# Editing a minibinder against a thioesterase-like protein

The target is a fluoroacetyl-CoA-specific thioesterase-like domain-containing protein from Carnobacteriaceae, possibly represented here by a single domain.

Target sequence: MFNTYEKIFTVKESETAEAVGSGSVPVLSTPHMIAYMENTAMDLISEELNETDTSVGVLINVNHLAPTAVNKVVSVEAKQTDKSGKEYTYEIKAYVDEKLIGKATHKRMIVDKEEFMKK

Starting binder, 90 residues: DFYHELSKEELIEFLEEILGEDLAEEVLGILEKLSKRDLRFLIAAYNTGKHMETLGEKQRFVQEQEPNMEDPELAAGVIEAIMEVFKREQ

Predicted starting complex, target first:
Amino acid sequence: MFNTYEKIFTVKESETAEAVGSGSVPVLSTPHMIAYMENTAMDLISEELNETDTSVGVLINVNHLAPTAVNKVVSVEAKQTDKSGKEYTYEIKAYVDEKLIGKATHKRMIVDKEEFMKK
Amino acid sequence: DFYHELSKEELIEFLEEILGEDLAEEVLGILEKLSKRDLRFLIAAYNTGKHMETLGEKQRFVQEQEPNMEDPELAAGVIEAIMEVFKREQ
């Protein structure tokens, strides 16, 4: 059975490095490529969640390998590579036109939603 | 394995699970003719669309992917089947 999931995202003008202040070029920002990656892993882990649980990202190590223009379609694929208790580890790849534009190792933790929000 | 690493038969099986028996049977001939890349893209479009809030958003999103297919005319029948799946899930 598959521990993998793929989603697609179209790059918006609001998601460029220029728009978010992480650079001066109107291409997909690294923070938003990371957001696509975490969203994909989040949806993959959602199969493991009770109604009172959520998952939170606790680590991401990413390489942004190529620039991507506004309106390009990014496909993002996440694969679970490990599980230890409530900690899940993912390998994540992002593509445009079958070209790898980024890759990451990502960890998420299942937490109780209410307990996580308490101070 | 990543979807990129799955066989065409495995990707077709994935789409058959998404579509259910009657819709899968209607488009099986199309599924067998589509490239692995288009099969994968259709699965990813379903996965992305199902998290949207309204039926209209889900259907519009998947339909908007038609020009992103390697074979848009062939893929159109599967796109319509996926839009019907969203309708049935409401």

The site lies mostly on the target's strands, where the charged E6, K7, E77, K79, E91 and K93 mix with the aromatic Y5 and Y95 and the aliphatic I8 and V73. A target helix supplies D43, and a loop supplies E98.

All structures and binding effects described here are computed, not measured. Each mutant is made from the incumbent, the best binder so far, and compared with it.

## 1. D1R

With D1R, the design is predicted to bind better. This loop position only grazes the target, near T4 and K79 before the edit and N3 as well afterward. Elsewhere, binder K50 gains a salt bridge to target E47. Positive charge may suit this generally acidic site, though the local contacts explain little. The mutant becomes the incumbent.

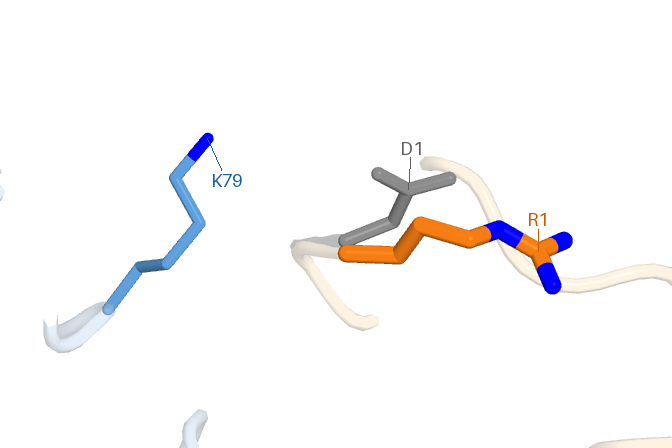
D1R beside target K79, with the old side chain in gray, the new one in orange and the target residue in blue. The close-ups each come from a single predicted structure, whose polar contacts are dashed; only those that persist from model to model count as bonds in the text.

## 2. F2W/F41D

The F2W/F41D mutant is predicted to bind far worse. Binder W2 covers much the same patch as the phenylalanine it replaces. In helix 3, however, binder F41 lies against target I8 and V73, whereas D41 gives up those contacts and puts a negative charge near target E6. That seems the likelier cause, and neither edit is kept.

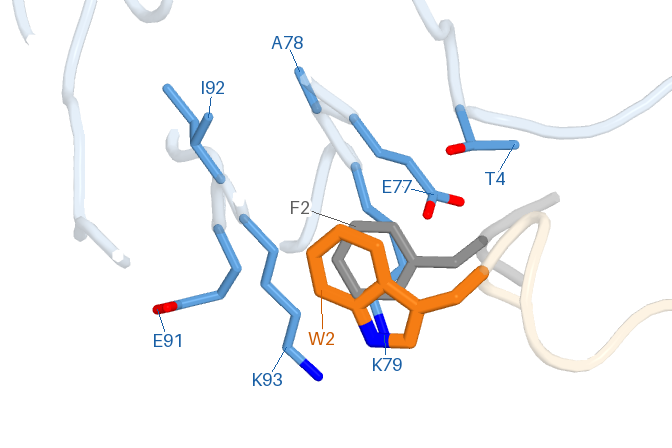
F2W with target E77, K79, E91, I92 and K93.

## 3. R40I

R40I is predicted to bind worse. From helix 3, binder R40 forms salt bridges with target E6 and E98, while isoleucine merely brushes E6. The binder's N-terminal loop also loses hydrogen bonds to target E77 and E98. An uncharged side chain appears to leave this acidic cluster poorly matched, so R40 stays.

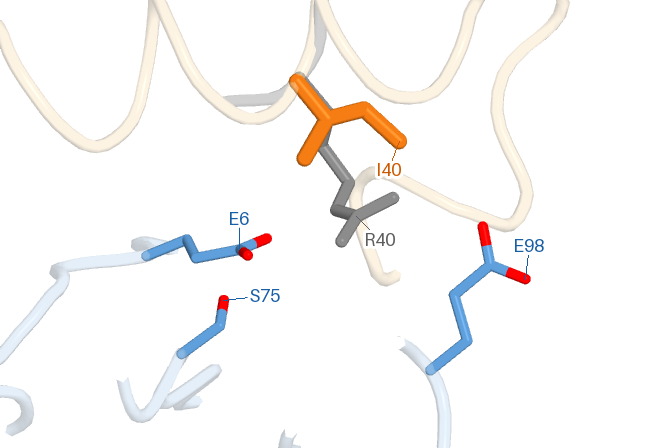
R40I with target E6, S75 and E98.

## 4. F2I/A44F

Combining F2I/A44F gives a design predicted to bind far worse. In the incumbent, binder F2 spans the target patch from E77 to K93, and binder A44 in helix 3 rests against target E6 and K7. The mutant cannot be placed reliably, so lost aromatic coverage and crowding at position 44 are only possibilities. Both edits are dropped.

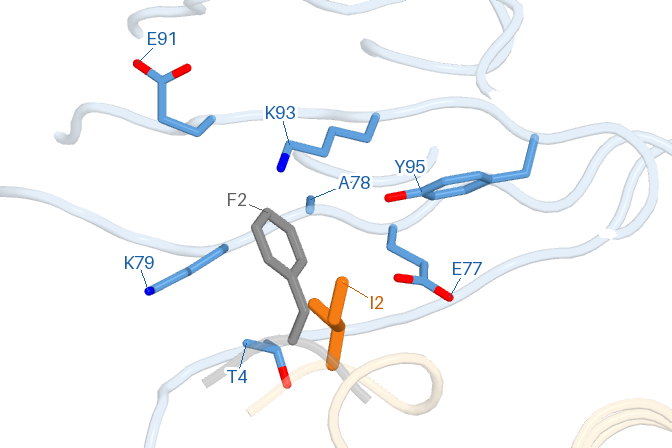
F2I with target E77, A78, K79, E91 and K93.

## 5. H4V/N47I

H4V/N47I is predicted to bind far worse. Binder H4 hydrogen-bonds to target E77 and E98, and binder N47 in helix 3 bonds to the backbone of target E6. Valine and isoleucine side chains cannot form hydrogen bonds, a plausible cost, but the mutant's placement is too uncertain to check. The incumbent stands.

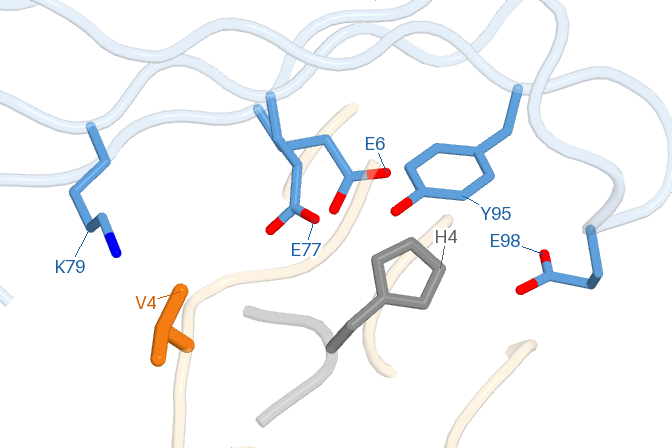
H4V, with the mutant laid onto the earlier design's pose, near target E77, Y95 and E98.

## 6. Y3L/N68H

With Y3L/N68H, the binder is predicted to bind worse. Leucine at loop position 3 keeps the backbone hydrogen bond to target E77 but loses tyrosine's contact with target Y5. Binder R40 also loses its salt bridge to target E6. In helix 4, binder H68 meets target V73 more fully than asparagine does, apparently without compensating. The pair is discarded.

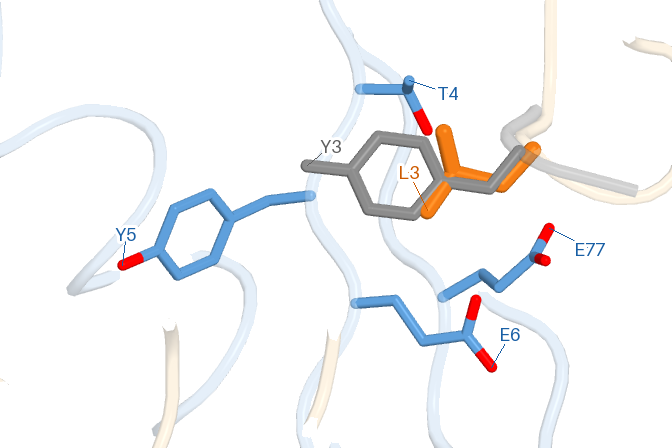
Y3L with target T4, Y5, E6 and E77.

## 7. A44R

The single edit A44R yields a mutant predicted to bind far worse. Alanine fits against target E6 and K7, whereas arginine retains only E6, and binder Y3 comes away from target T4 and Y5. Even beside a glutamate, small size seems to matter more here than positive charge. A44 remains.

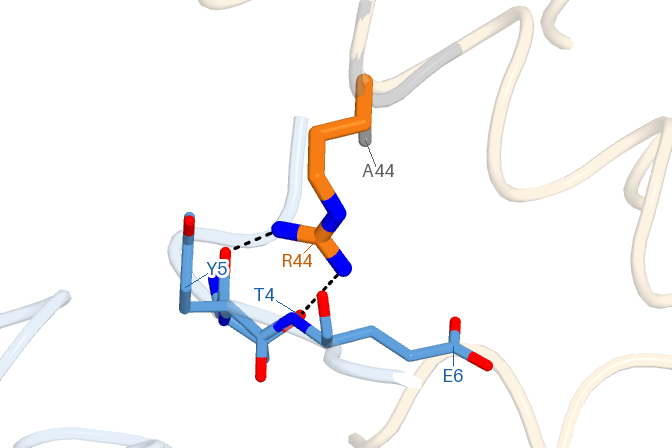
A44R, with the old binder laid onto the new pose, near target T4, Y5 and E6.

## 8. L6K/N47R

L6K/N47R is predicted to bind far worse. In the loop, binder L6 touches target M1, but lysine finds no lasting partner. Binder R47 still meets target Y5 and reaches target F2, yet its hydrogen bond moves along the target backbone from E6 to T4. Either change could be responsible, and neither is carried forward.

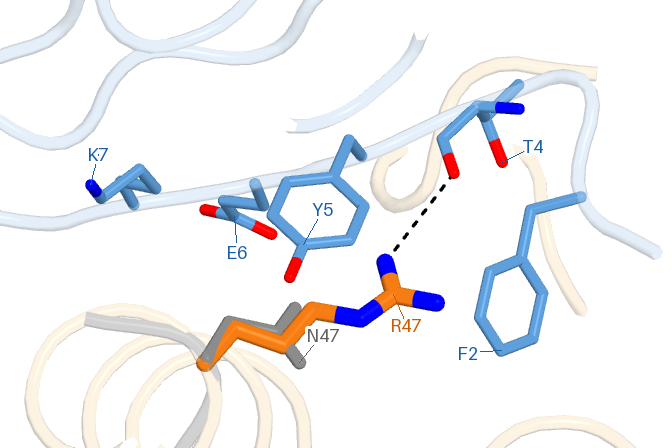
N47R with target F2, T4, Y5 and E6.

## 9. F2D/F14K

The F2D/F14K design is predicted to bind worse. Binder D2 trades the ring's broad contact for a salt bridge to target K93, while position 14 in helix 1 shifts from target M1 to target F2. Binder R40 loses its bridge to target E6. A surface ion pair may be a poor substitute for aromatic coverage, and the incumbent is retained.

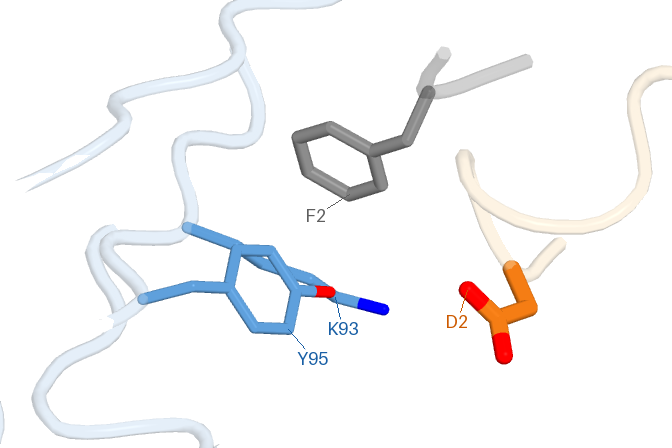
F2D, with the old binder laid onto the new pose, near target K93 and Y95.

## 10. F2N/H51Y

Carrying F2N/H51Y, the binder is predicted to bind far worse. Binder N2 keeps only target E77 from the ring's patch, and binder H4 loses hydrogen bonds. In helix 3, binder Y51 lies against target Y5 and D43 but hydrogen-bonds to target S46 instead of Y5. Both edits may contribute, and both are set aside.

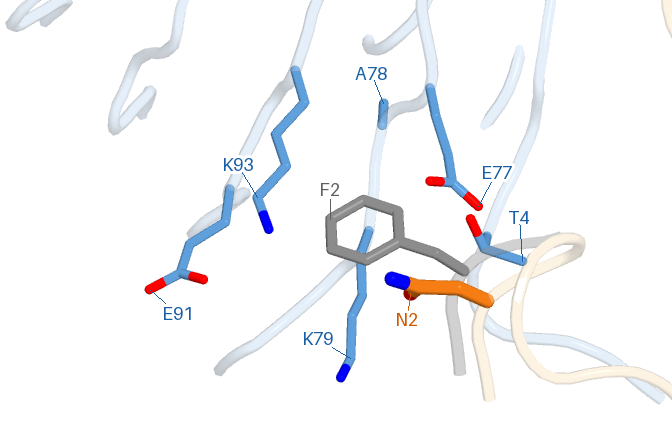
F2N with target E77, A78, K79, E91 and K93.

## 11. H4Y

H4Y is predicted to bind worse. Tyrosine preserves the contact with target Y95 but not histidine's hydrogen bonds to target E77 and E98. Binder R37 also loses its salt bridge to target E98. This suggests that position 4 needs to engage the acids as well as the ring. The edit is not adopted.

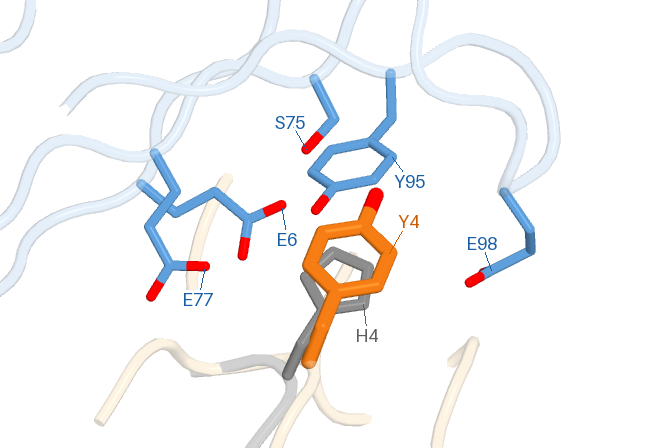
H4Y with target E77, Y95 and E98.

## 12. F2W/F14M

The F2W/F14M mutant is predicted to bind better. Binder W2 covers target E77, A78, K79, E91 and K93, as phenylalanine does, but with a larger ring system. Binder position 14 exchanges contact with target M1 for a light touch on target F2, and binder R1 gains a backbone hydrogen bond to target T4.

Neither edit can be credited alone, though the result strengthens the suspicion against F41D in mutant 2. Both edits enter the incumbent.

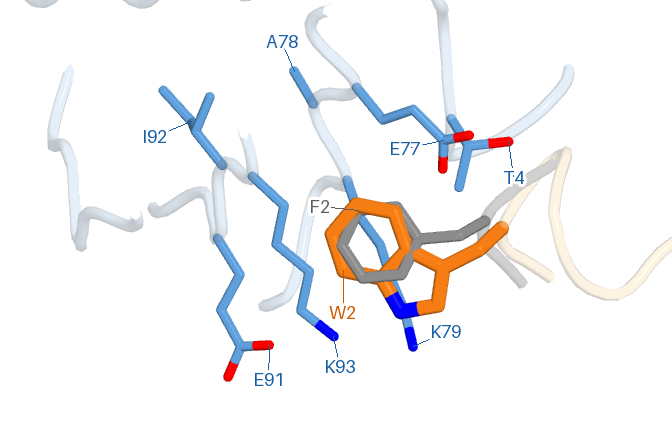
F2W among target E77, A78, K79, E91 and K93.

## 13. H4R/K50Y

H4R/K50Y is predicted to bind better. Binder R4 stays against target Y95 and replaces histidine's hydrogen bonds with a salt bridge to target E98, engaging an acid where tyrosine does not. Binder Y50 in helix 3 gives up lysine's bridge to target E47 and has no persistent contact. Meanwhile, binder L6 and H51 settle against target F2 and Y5, respectively.

The contacts point toward R4, although its effect is not isolated. This mutant takes over as incumbent.

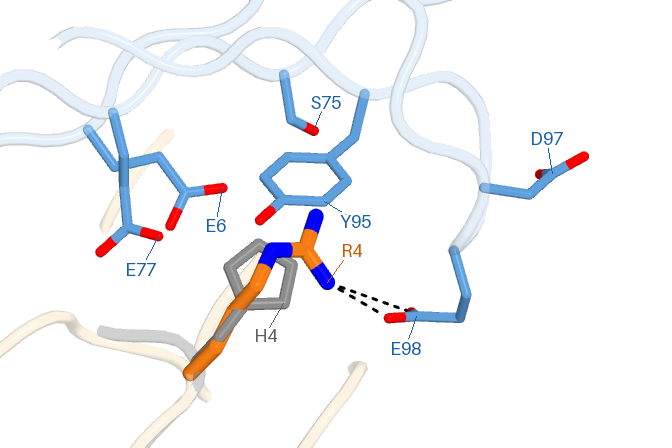
H4R with target E77, Y95, D97 and E98.

## 14. R40K/Q65F

With R40K/Q65F, the design is predicted to bind far worse. Binder K40 bridges target E6 and E77 instead of E6 and E98, and binder Y3 loses its hold on target E77. In helix 4, binder F65 extends glutamine's contact with target I8 to T10 and V73. Preserved charge and wider contact may not offset a rearranged polar network, though the added bulk could also hurt. Neither edit survives.

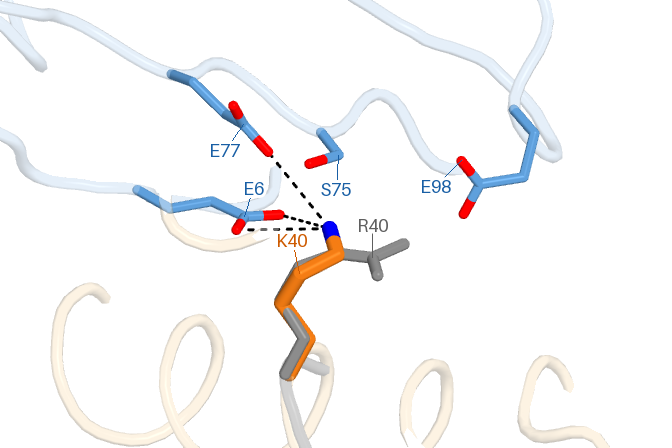
R40K with target E6, E77 and E98.

## 15. H51Y

On its own, H51Y is predicted to bind far worse. Binder H51 hydrogen-bonds to target Y5 and nestles against it and target D43, while tyrosine here makes no stable contact. Its contacts differ in mutant 10, but both outcomes fit the idea that the larger ring cannot reproduce histidine's geometry. H51 is kept.

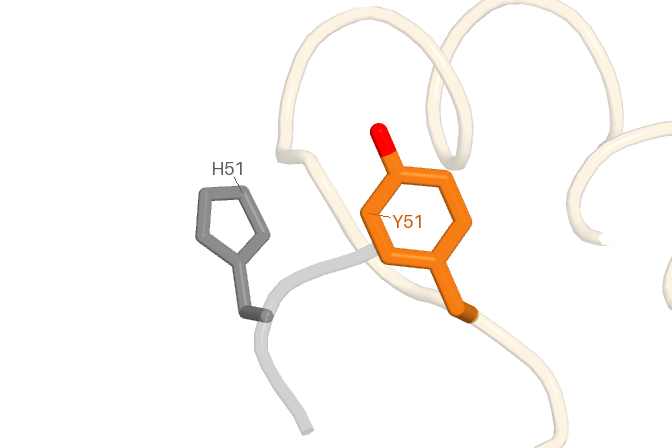
H51Y, with the old binder laid onto the new pose and no target residue near enough to draw.

## 16. R1W/A45M

R1W/A45M is predicted to bind worse. Binder W1 lacks arginine's backbone hydrogen bond to target T4 and only skims the surface. In helix 3, binder M45 makes fuller contact with target I8 than alanine does, but binder F41 loses target V73 and binder L6 loses target F2. New polar contacts with target D97 apparently fail to compensate, so the incumbent holds.

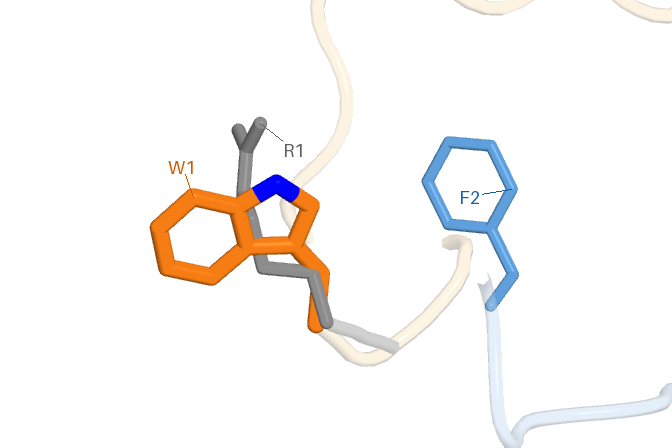
R1W beside target F2.

## What this target wants from a binder

The best design is mutant 13, which carries D1R/F2W/H4R/F14M/K50Y. It is predicted to bind far better than the start, with a confidently modelled interface.

Final sequence: RWYRELSKEELIEMLEEILGEDLAEEVLGILEKLSKRDLRFLIAAYNTGYHMETLGEKQRFVQEQEPNMEDPELAAGVIEAIMEVFKREQ

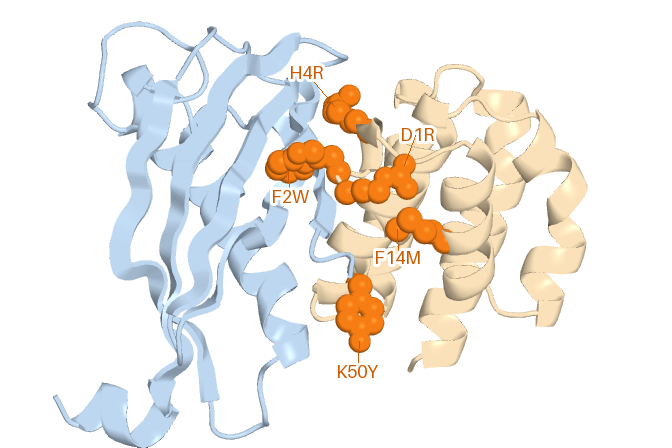
The whole final complex, with the target in pale blue, the binder in pale orange and side chains that differ from the start as orange spheres.

In the binder's N-terminal loop, the predictions favor arginine at 1, a broad aromatic at 2 over the target's E77 to K93 patch, and tyrosine at 3 along target T4, Y5 and E6. At 4 they favor a side chain such as arginine that meets both target Y95 and E98. Several of these preferences rest on paired edits and remain tentative.

In helix 3, they favor arginine at 40 between target E6 and E98, a hydrophobic ring at 41 against target I8 and V73, and a small residue at 44. Asparagine at 47 and histidine at 51 supply hydrogen bonds to the target's E6 backbone and Y5. Binder T48, F61 and Q65 complete the interface around target I8, though none is tested alone.

The predictions argue against bulk at binder positions 44 and 51, an acid at 41, and small replacements for the ring at 2. They also disfavor edits that add contact in one place while breaking the binder's links to target E6, E77 and E98 without replacing them.